Designing an antibody Fv against a bacterial Mrr domain protein

The target is a bacterial protein containing a type IV restriction endonuclease Mrr domain. Its binding site combines a helical stretch near the N-terminus with neighbouring strands and loops, and the binder is an antibody Fv with one heavy and one light chain. Every structure and outcome here is a computer prediction, and no binding has been measured.

Target sequence: MNRRWGELANKMGTLVEDLVAPSLPRIVREVLGQEVADLSVWRKRKLKDGRTWEFDAIAITEGQQVGLNSTKSSLRSADVDHLVTKEVAAFREFFPEYAHYPVVGILASLAVEESVLNYAERQGLVVLGVGDELMEIKNRPGFTLKFW

Starting design: VH: QVQLVQSGAEVKKPGSSVKVSCKASGGDFDFATLGWVRQAPGQGLEWVGSVLALVSHTNYARKFQGRVTITADKSSNIAYMELTSLRFEDTAVYYCARILYYKEESGGETRRYMELVWGQGTTVTVSS VL: QSALTQPPSASGSPGQSVTISCTGTYNNPQFWNWISWYQQHAGKVPKLMIFEVSNRASGVPDRFSGSKSGNTASLTVSGLQAEDEADYYCSSKLIGTTTFVFGGGTKLTVL

Numbering runs sequentially along each chain, without an antibody numbering scheme. The target's helical stretch presents N10, K11, T14, L15, L19 and the acidic E17 and D18. Strands contribute D38 to V41, K44, E54 and V130, while loops add M1, R3, W5, W42, L110 and E133. Each candidate is made from the working design, the best so far, and compared with it.

1. With V to Y at heavy-chain position 55 and K to Y at light-chain position 93, is the candidate predicted to bind more tightly than the starting design? No, far less tightly. Heavy-chain V55 in CDR-H2 lies against target L19 and V130, and light-chain K93 in CDR-L3 forms salt bridges with target E17 and D18. The candidate cannot be placed reliably, so its new contacts are unknown. Crowding at the first position or lost charge pairing at the second could be responsible. Neither edit is kept.

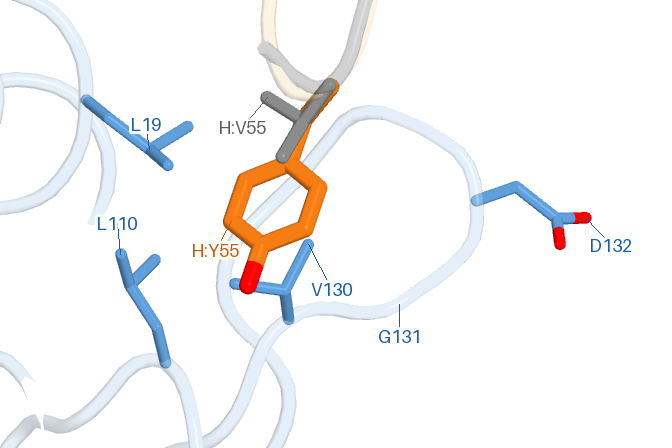
Heavy-chain V to Y at position 55, laid onto the earlier pose near target L19, L110 and V130, with the old side chain gray, the new one orange and target residues blue. Each close-up shows one of several predicted models, with close polar atoms joined by dashes; some don't hold up in repeat predictions, and the text doesn't count them.

2. Is a candidate with H to N at heavy-chain position 57 predicted to be worse at binding? No, it is better. Like histidine, asparagine at this CDR-H2 position rests against target L19 and hydrogen-bonds to the backbone of target E133. What changes is nearby: heavy-chain F31, L52 and L54 all gain contact with target L15. The smaller side chain may let these hydrophobic residues settle closer. This becomes the working design.

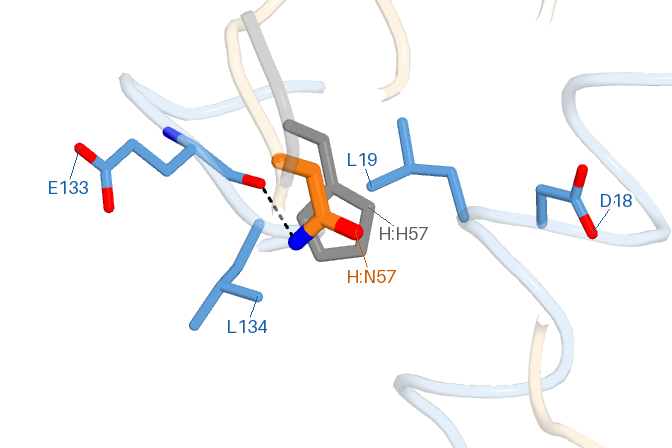
Heavy-chain H to N at position 57, with target D18, L19, E133 and L134.

3. Does R to M at heavy-chain position 112 help or hurt predicted binding? Neither. Methionine preserves this CDR-H3 residue's contact with target W42 but gives up the salt bridge to target E17, and heavy-chain F31 loses touch with target L8. A long side chain against the tryptophan appears to be enough here, even without a charge. The edit is not kept.

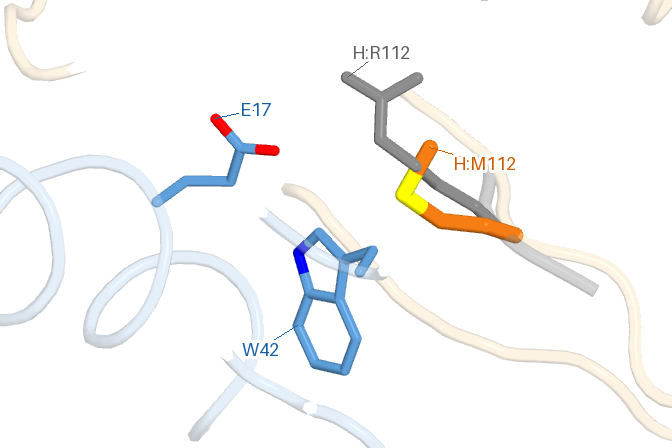
Heavy-chain R to M at position 112, with target E17 and W42.

4. Suppose F to P at heavy-chain position 31, T to E at heavy-chain position 110 and Q to R at light-chain position 30 are introduced together. What happens to binding? It is predicted to weaken greatly. Proline in CDR-H1 reaches target L8 and K11 but loses phenylalanine's contacts with target L15 and L110. The glutamate pairs with target K44 yet sits close to the like-charged target E54. The light-chain arginine pairs with target E17, abandoning glutamine's contacts with target S40 and V41, including a backbone hydrogen bond. Elsewhere, salt bridges to target K11, E17 and D56 break, while heavy-chain R112 gains one to target E54. The new charge pairs apparently cannot cover these losses, and all three edits are dropped.

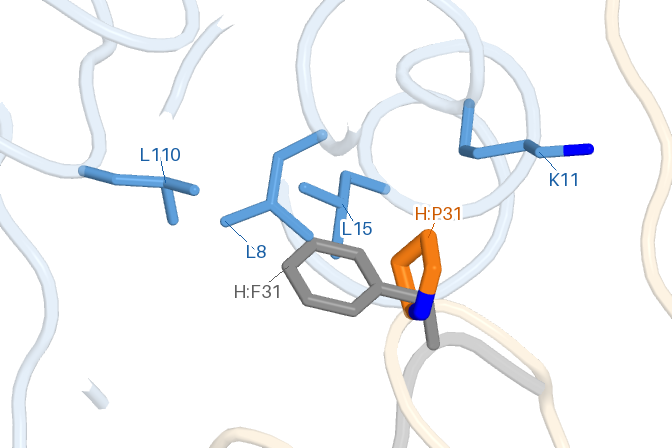
Heavy-chain F to P at position 31, with target L8, K11, L15 and L110.

5. Do L to I at heavy-chain position 54 and Y to R at heavy-chain position 102 raise, lower or preserve predicted binding? They preserve it. Isoleucine only grazes target L15, where leucine sat firmly, and heavy-chain F31 loses that contact too. Position 102 stays marginal, with tyrosine brushing target G13 and W42 and arginine brushing target N10 and W42. Some loosening around target L15 thus seems tolerable. The working design stands.

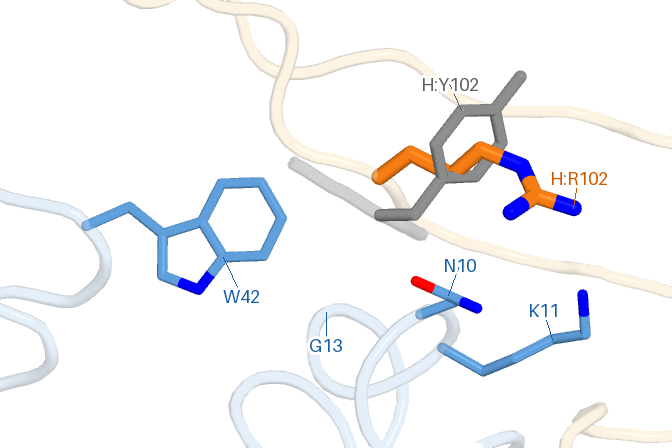
Heavy-chain Y to R at position 102, with target N10, K11, G13 and W42.

6. How is complex formation affected by L to F at heavy-chain position 34, N to Q at light-chain position 33 and W to R at light-chain position 34? It is predicted to be favoured. The first two positions have no lasting target contact before or after. Light-chain W34 in CDR-L1 lay against target E17 and V41, whereas arginine forms a salt bridge with the glutamate and a hydrogen bond to the valine's backbone. That polar match is a plausible source of the gain, though the edit is not tested alone. All three are carried forward.

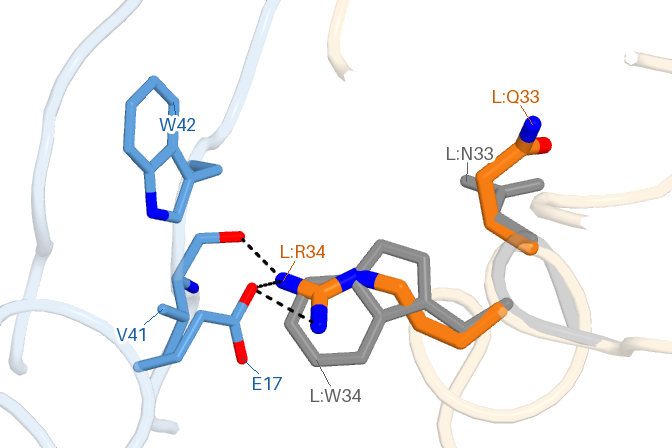
Light-chain W to R at position 34 and N to Q at position 33, with target E17, V41 and W42.

7. Does T to D at light-chain position 97 give tighter predicted binding than the working design? No, about as tight. Both side chains at this CDR-L3 position only skim target E17, D18 and P22, perhaps too loosely for the added negative charge to be costly. The edit is set aside.

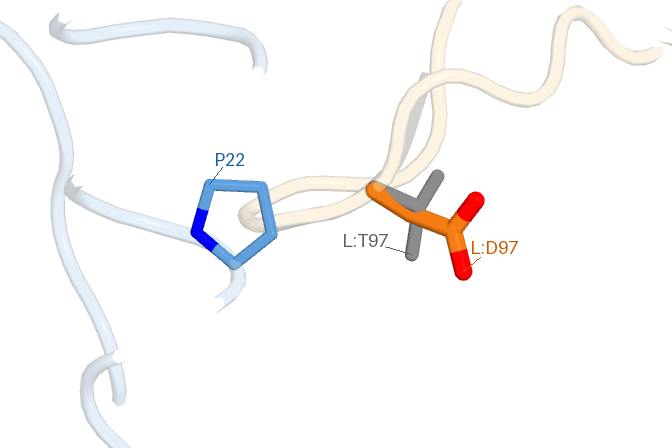
Light-chain T to D at position 97, with target P22.

8. Is a candidate with R to K at heavy-chain position 112 expected to bind worse? No, it is about equivalent. In the current working design, arginine lies along target W42, hydrogen-bonds to its backbone and pairs with target E54. Lysine, also long and positive, does all of this. A salt bridge between heavy-chain E109 and target K44 disappears at no evident cost. Arginine stays.

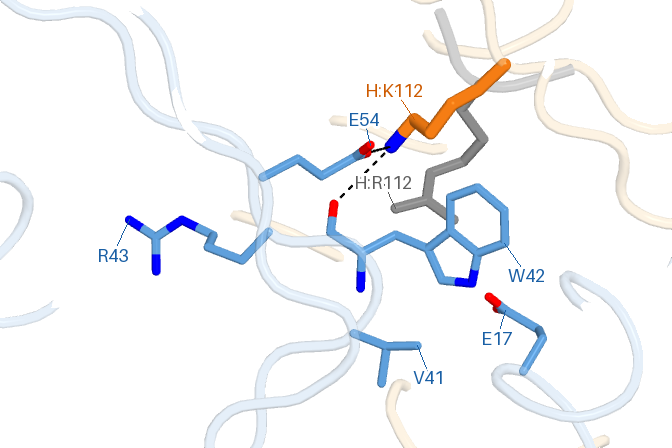
Heavy-chain R to K at position 112, with target E17, W42 and E54.

9. Do I to P at heavy-chain position 99 and S to D at heavy-chain position 106 help or hurt? They are predicted to help. Neither CDR-H3 position makes a firm contact: proline brushes target N10 and D18 where isoleucine brushed target T14, and aspartate just reaches target M1 where serine had no regular partner. Elsewhere, the backbone of heavy-chain F31 gains hydrogen bonds to target N10 and T14. Heavy-chain V55 leaves target L19 and V130, and heavy-chain N57 shifts from target L19 to lie against E133. Proline may stiffen the loop and reseat the binder, but the two edits cannot be separated. Both join the working design.

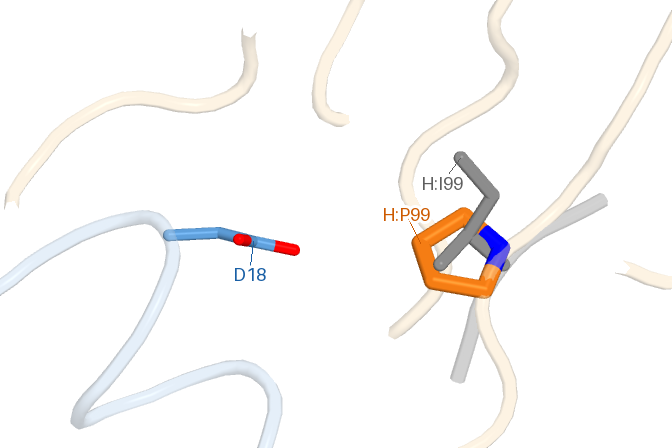
Heavy-chain I to P at position 99, with target D18.

10. Suppose E to R is introduced at heavy-chain position 104. What happens to predicted binding? It changes very little. Glutamate in CDR-H3 rests against target R3, while arginine finds no lasting partner. Heavy-chain Y101 gains a backbone-to-backbone hydrogen bond with target N10. Either that compensates or the lost contact matters little. The edit is not adopted.

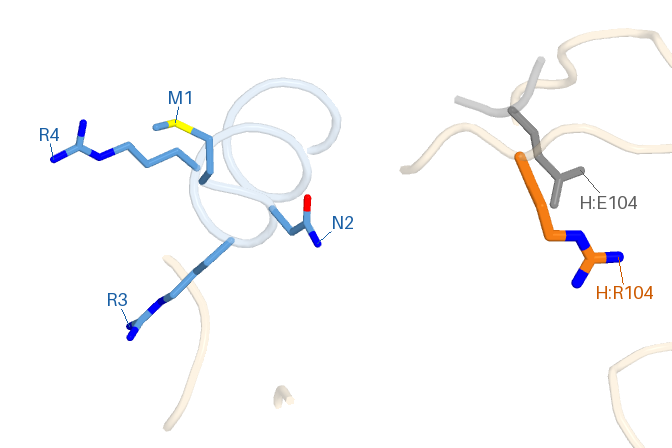
Heavy-chain E to R at position 104, with target M1, N2, R3 and R4.

11. Do the heavy-chain edits G to W at position 27, F to Q at position 31 and R to L at position 112 raise, lower or preserve predicted binding? They lower it. Position 27 remains off the target. Heavy-chain F31 lay against target K11, L15 and L110 and made backbone hydrogen bonds to target N10 and T14, but glutamine only grazes target K11 and T14. Leucine keeps target W42 and loses target E54, which heavy-chain K103 picks up. Since uncharged methionine was tolerated at position 112 earlier, losing the phenylalanine is the likeliest cause, though it is not isolated. None is kept.

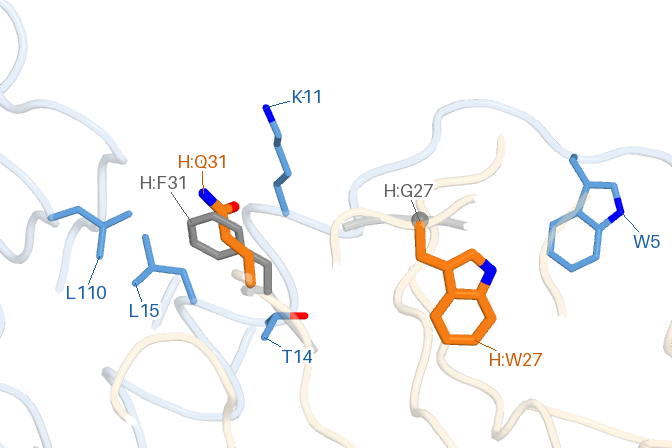
Heavy-chain F to Q at position 31 and G to W at position 27, with target K11, T14, L15 and L110.

12. What do G to V at heavy-chain position 27 and G to T at light-chain position 96 do to complex formation? They are predicted to leave it essentially unaffected. Valine just reaches target N10, and threonine, like the glycine before it, skims the area around target P22 and L39. Other residues gain contacts with target N10, D18 and L39, while heavy-chain F31 loses its hydrogen bond to target N10. These edge positions seem to have room for small side chains without rewarding them. The working design is unchanged.

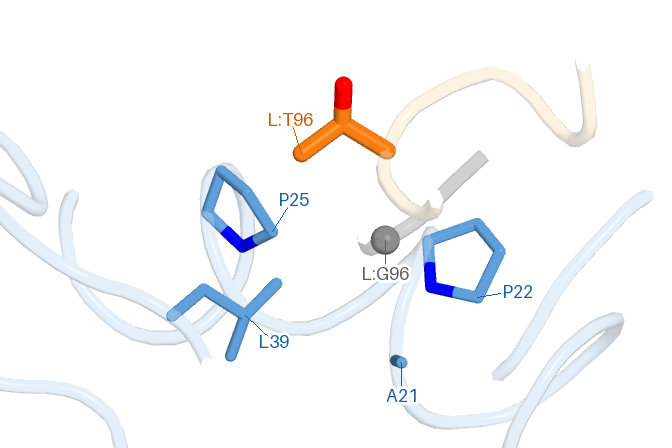
Light-chain G to T at position 96, with target A21, P22, P25 and L39.

13. With the heavy-chain edits T to R at position 33, V to N at position 55 and N to K at position 57, is the candidate predicted to bind more tightly? No, less tightly. Arginine in CDR-H1 replaces threonine's hydrogen bond to target D18 with a salt bridge. Lysine pairs with target E133 and lies against target L134. Valine rested on target E133, while asparagine only brushes target L19, E133 and L134. The contacts do not readily explain the decline, although burying larger charged groups may cost more than their pairing returns. The edits are discarded.

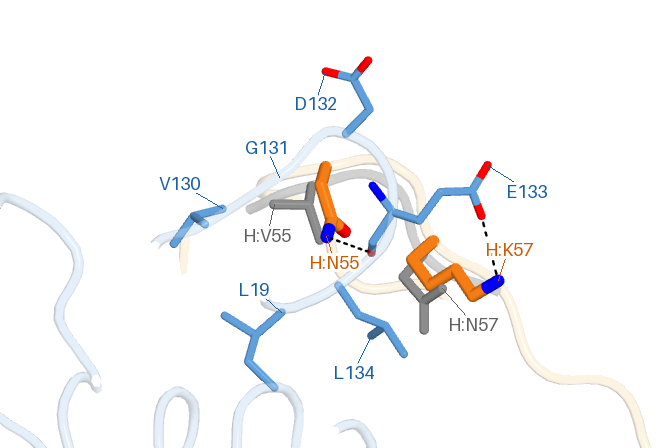
Heavy-chain V to N at position 55 and N to K at position 57, with target L19, V130, E133 and L134.

14. Is a candidate with T to R at heavy-chain position 33, Y to Q at heavy-chain position 102 and A to Y at light-chain position 57 predicted to be worse at binding? Yes, it is worse. Arginine again pairs with target D18. Glutamine loses the contact that tyrosine now makes with target W5, and the light-chain position in CDR-L2 stays away from the target. CDR-H2 shifts, gaining target T14 and D132 while heavy-chain N57 leaves target E133. A second decline involving this arginine suggests it is too bulky for the spot, but it is never tested alone. Nothing is carried forward.

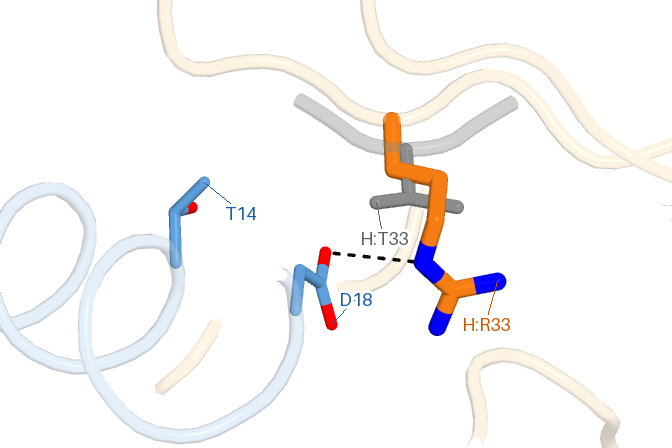
Heavy-chain T to R at position 33, with target T14 and D18.

15. Do Y to W at heavy-chain position 113 and A to F at light-chain position 57 help or hurt predicted binding? Neither. Tryptophan in CDR-H3 loses tyrosine's faint contact with target R3, the light-chain position again finds no partner, and heavy-chain N57 slips off target E133. Aromatic bulk away from the interface appears to offer nothing, and the edits are left out.

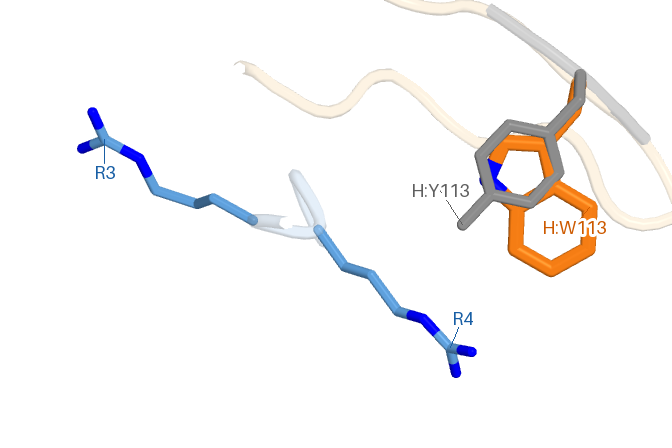
Heavy-chain Y to W at position 113, with target R3 and R4.

16. Suppose L to M at heavy-chain position 54, T to Y at heavy-chain position 110 and N to Y at light-chain position 28 are introduced. What happens to binding? Little change is predicted. Methionine firms up leucine's light contacts with target L15 and L19. The heavy-chain tyrosine keeps the backbone hydrogen bond to target K44 and adds packing and a hydrogen bond with target E54. The light-chain tyrosine spreads over target V36 to L39 but gives up asparagine's hydrogen bond to the backbone of target L39. Why the broader contact brings no gain is unclear. The working design remains.

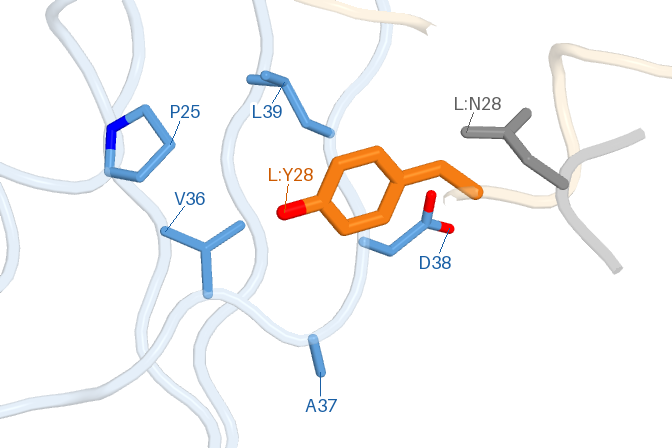
Light-chain N to Y at position 28, with target V36, A37, D38 and L39.

17. Do the heavy-chain edits V to P at position 55, Y to I at position 101 and E to D at position 109 raise, lower or preserve predicted binding? They lower it. Proline contacts target L19 and V130 instead of E133, and aspartate turns a glancing contact with target K44 into a salt bridge. Heavy-chain Y101 in CDR-H3 covered target G13, T14, E17 and D18, with hydrogen bonds to target N10 and D18. Isoleucine retains only target G13 and E17, adding a backbone bond to target A9. Heavy-chain E105 also comes near the like-charged target E7, and heavy-chain F31 loses its bond to target N10. Reduced coverage of the helix may explain the decline, though no edit is isolated. These edits are dropped.

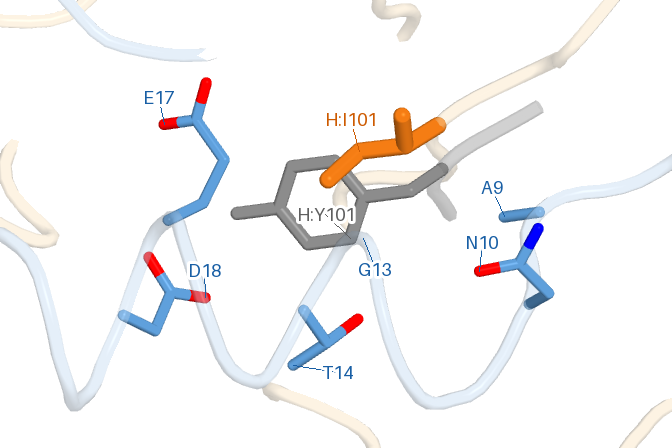
Heavy-chain Y to I at position 101, with target A9, N10, G13, T14, E17 and D18.

The best design overall is candidate 9, which has a confidently modelled interface and is predicted to bind far better than the start. Its heavy-chain edits are L to F at position 34, H to N at position 57, I to P at position 99 and S to D at position 106. Its light-chain edits are N to Q at position 33 and W to R at position 34.

Final design: VH: QVQLVQSGAEVKKPGSSVKVSCKASGGDFDFATFGWVRQAPGQGLEWVGSVLALVSNTNYARKFQGRVTITADKSSNIAYMELTSLRFEDTAVYYCARPLYYKEEDGGETRRYMELVWGQGTTVTVSS VL: QSALTQPPSASGSPGQSVTISCTGTYNNPQFWQRISWYQQHAGKVPKLMIFEVSNRASGVPDRFSGSKSGNTASLTVSGLQAEDEADYYCSSKLIGTTTFVFGGGTKLTVL

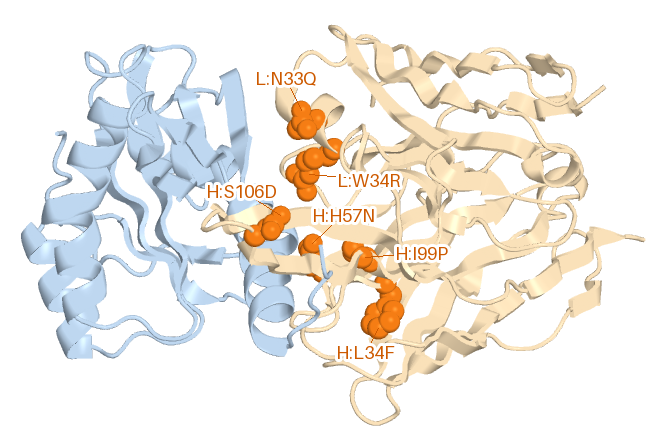
The whole final complex, with the target pale blue, the binder pale orange and side chains that differ from the start as orange spheres.

The predictions favour a binder built around the target's helical stretch from N10 to L19. Aromatic side chains suit heavy-chain position 31, against target K11, L15 and L110, and heavy-chain position 101, along target G13 to D18. The acidic target E17 and D18 are met by positive light-chain R34 and K93 and by the small hydrogen-bonding heavy-chain T33. Much of this is inferred from grouped edits.

Around that core, the predictions favour asparagine over histidine at heavy-chain position 57, and proline at heavy-chain position 99 together with aspartate at 106. The final design also keeps hydrophobic heavy-chain L52 against target L19, and polar light-chain N28 and Q30 bonded to the backbone of target L39 and V41. Heavy-chain position 112 accepts long side chains, charged or not, against target W42.

The predictions argue against combinations that remove the two central aromatics, replace heavy-chain V55 or light-chain K93, put arginine at heavy-chain position 33, or bring an acid close to target E54. Extra salt bridges and added bulk at the rim do not, by themselves, signal better predicted binding.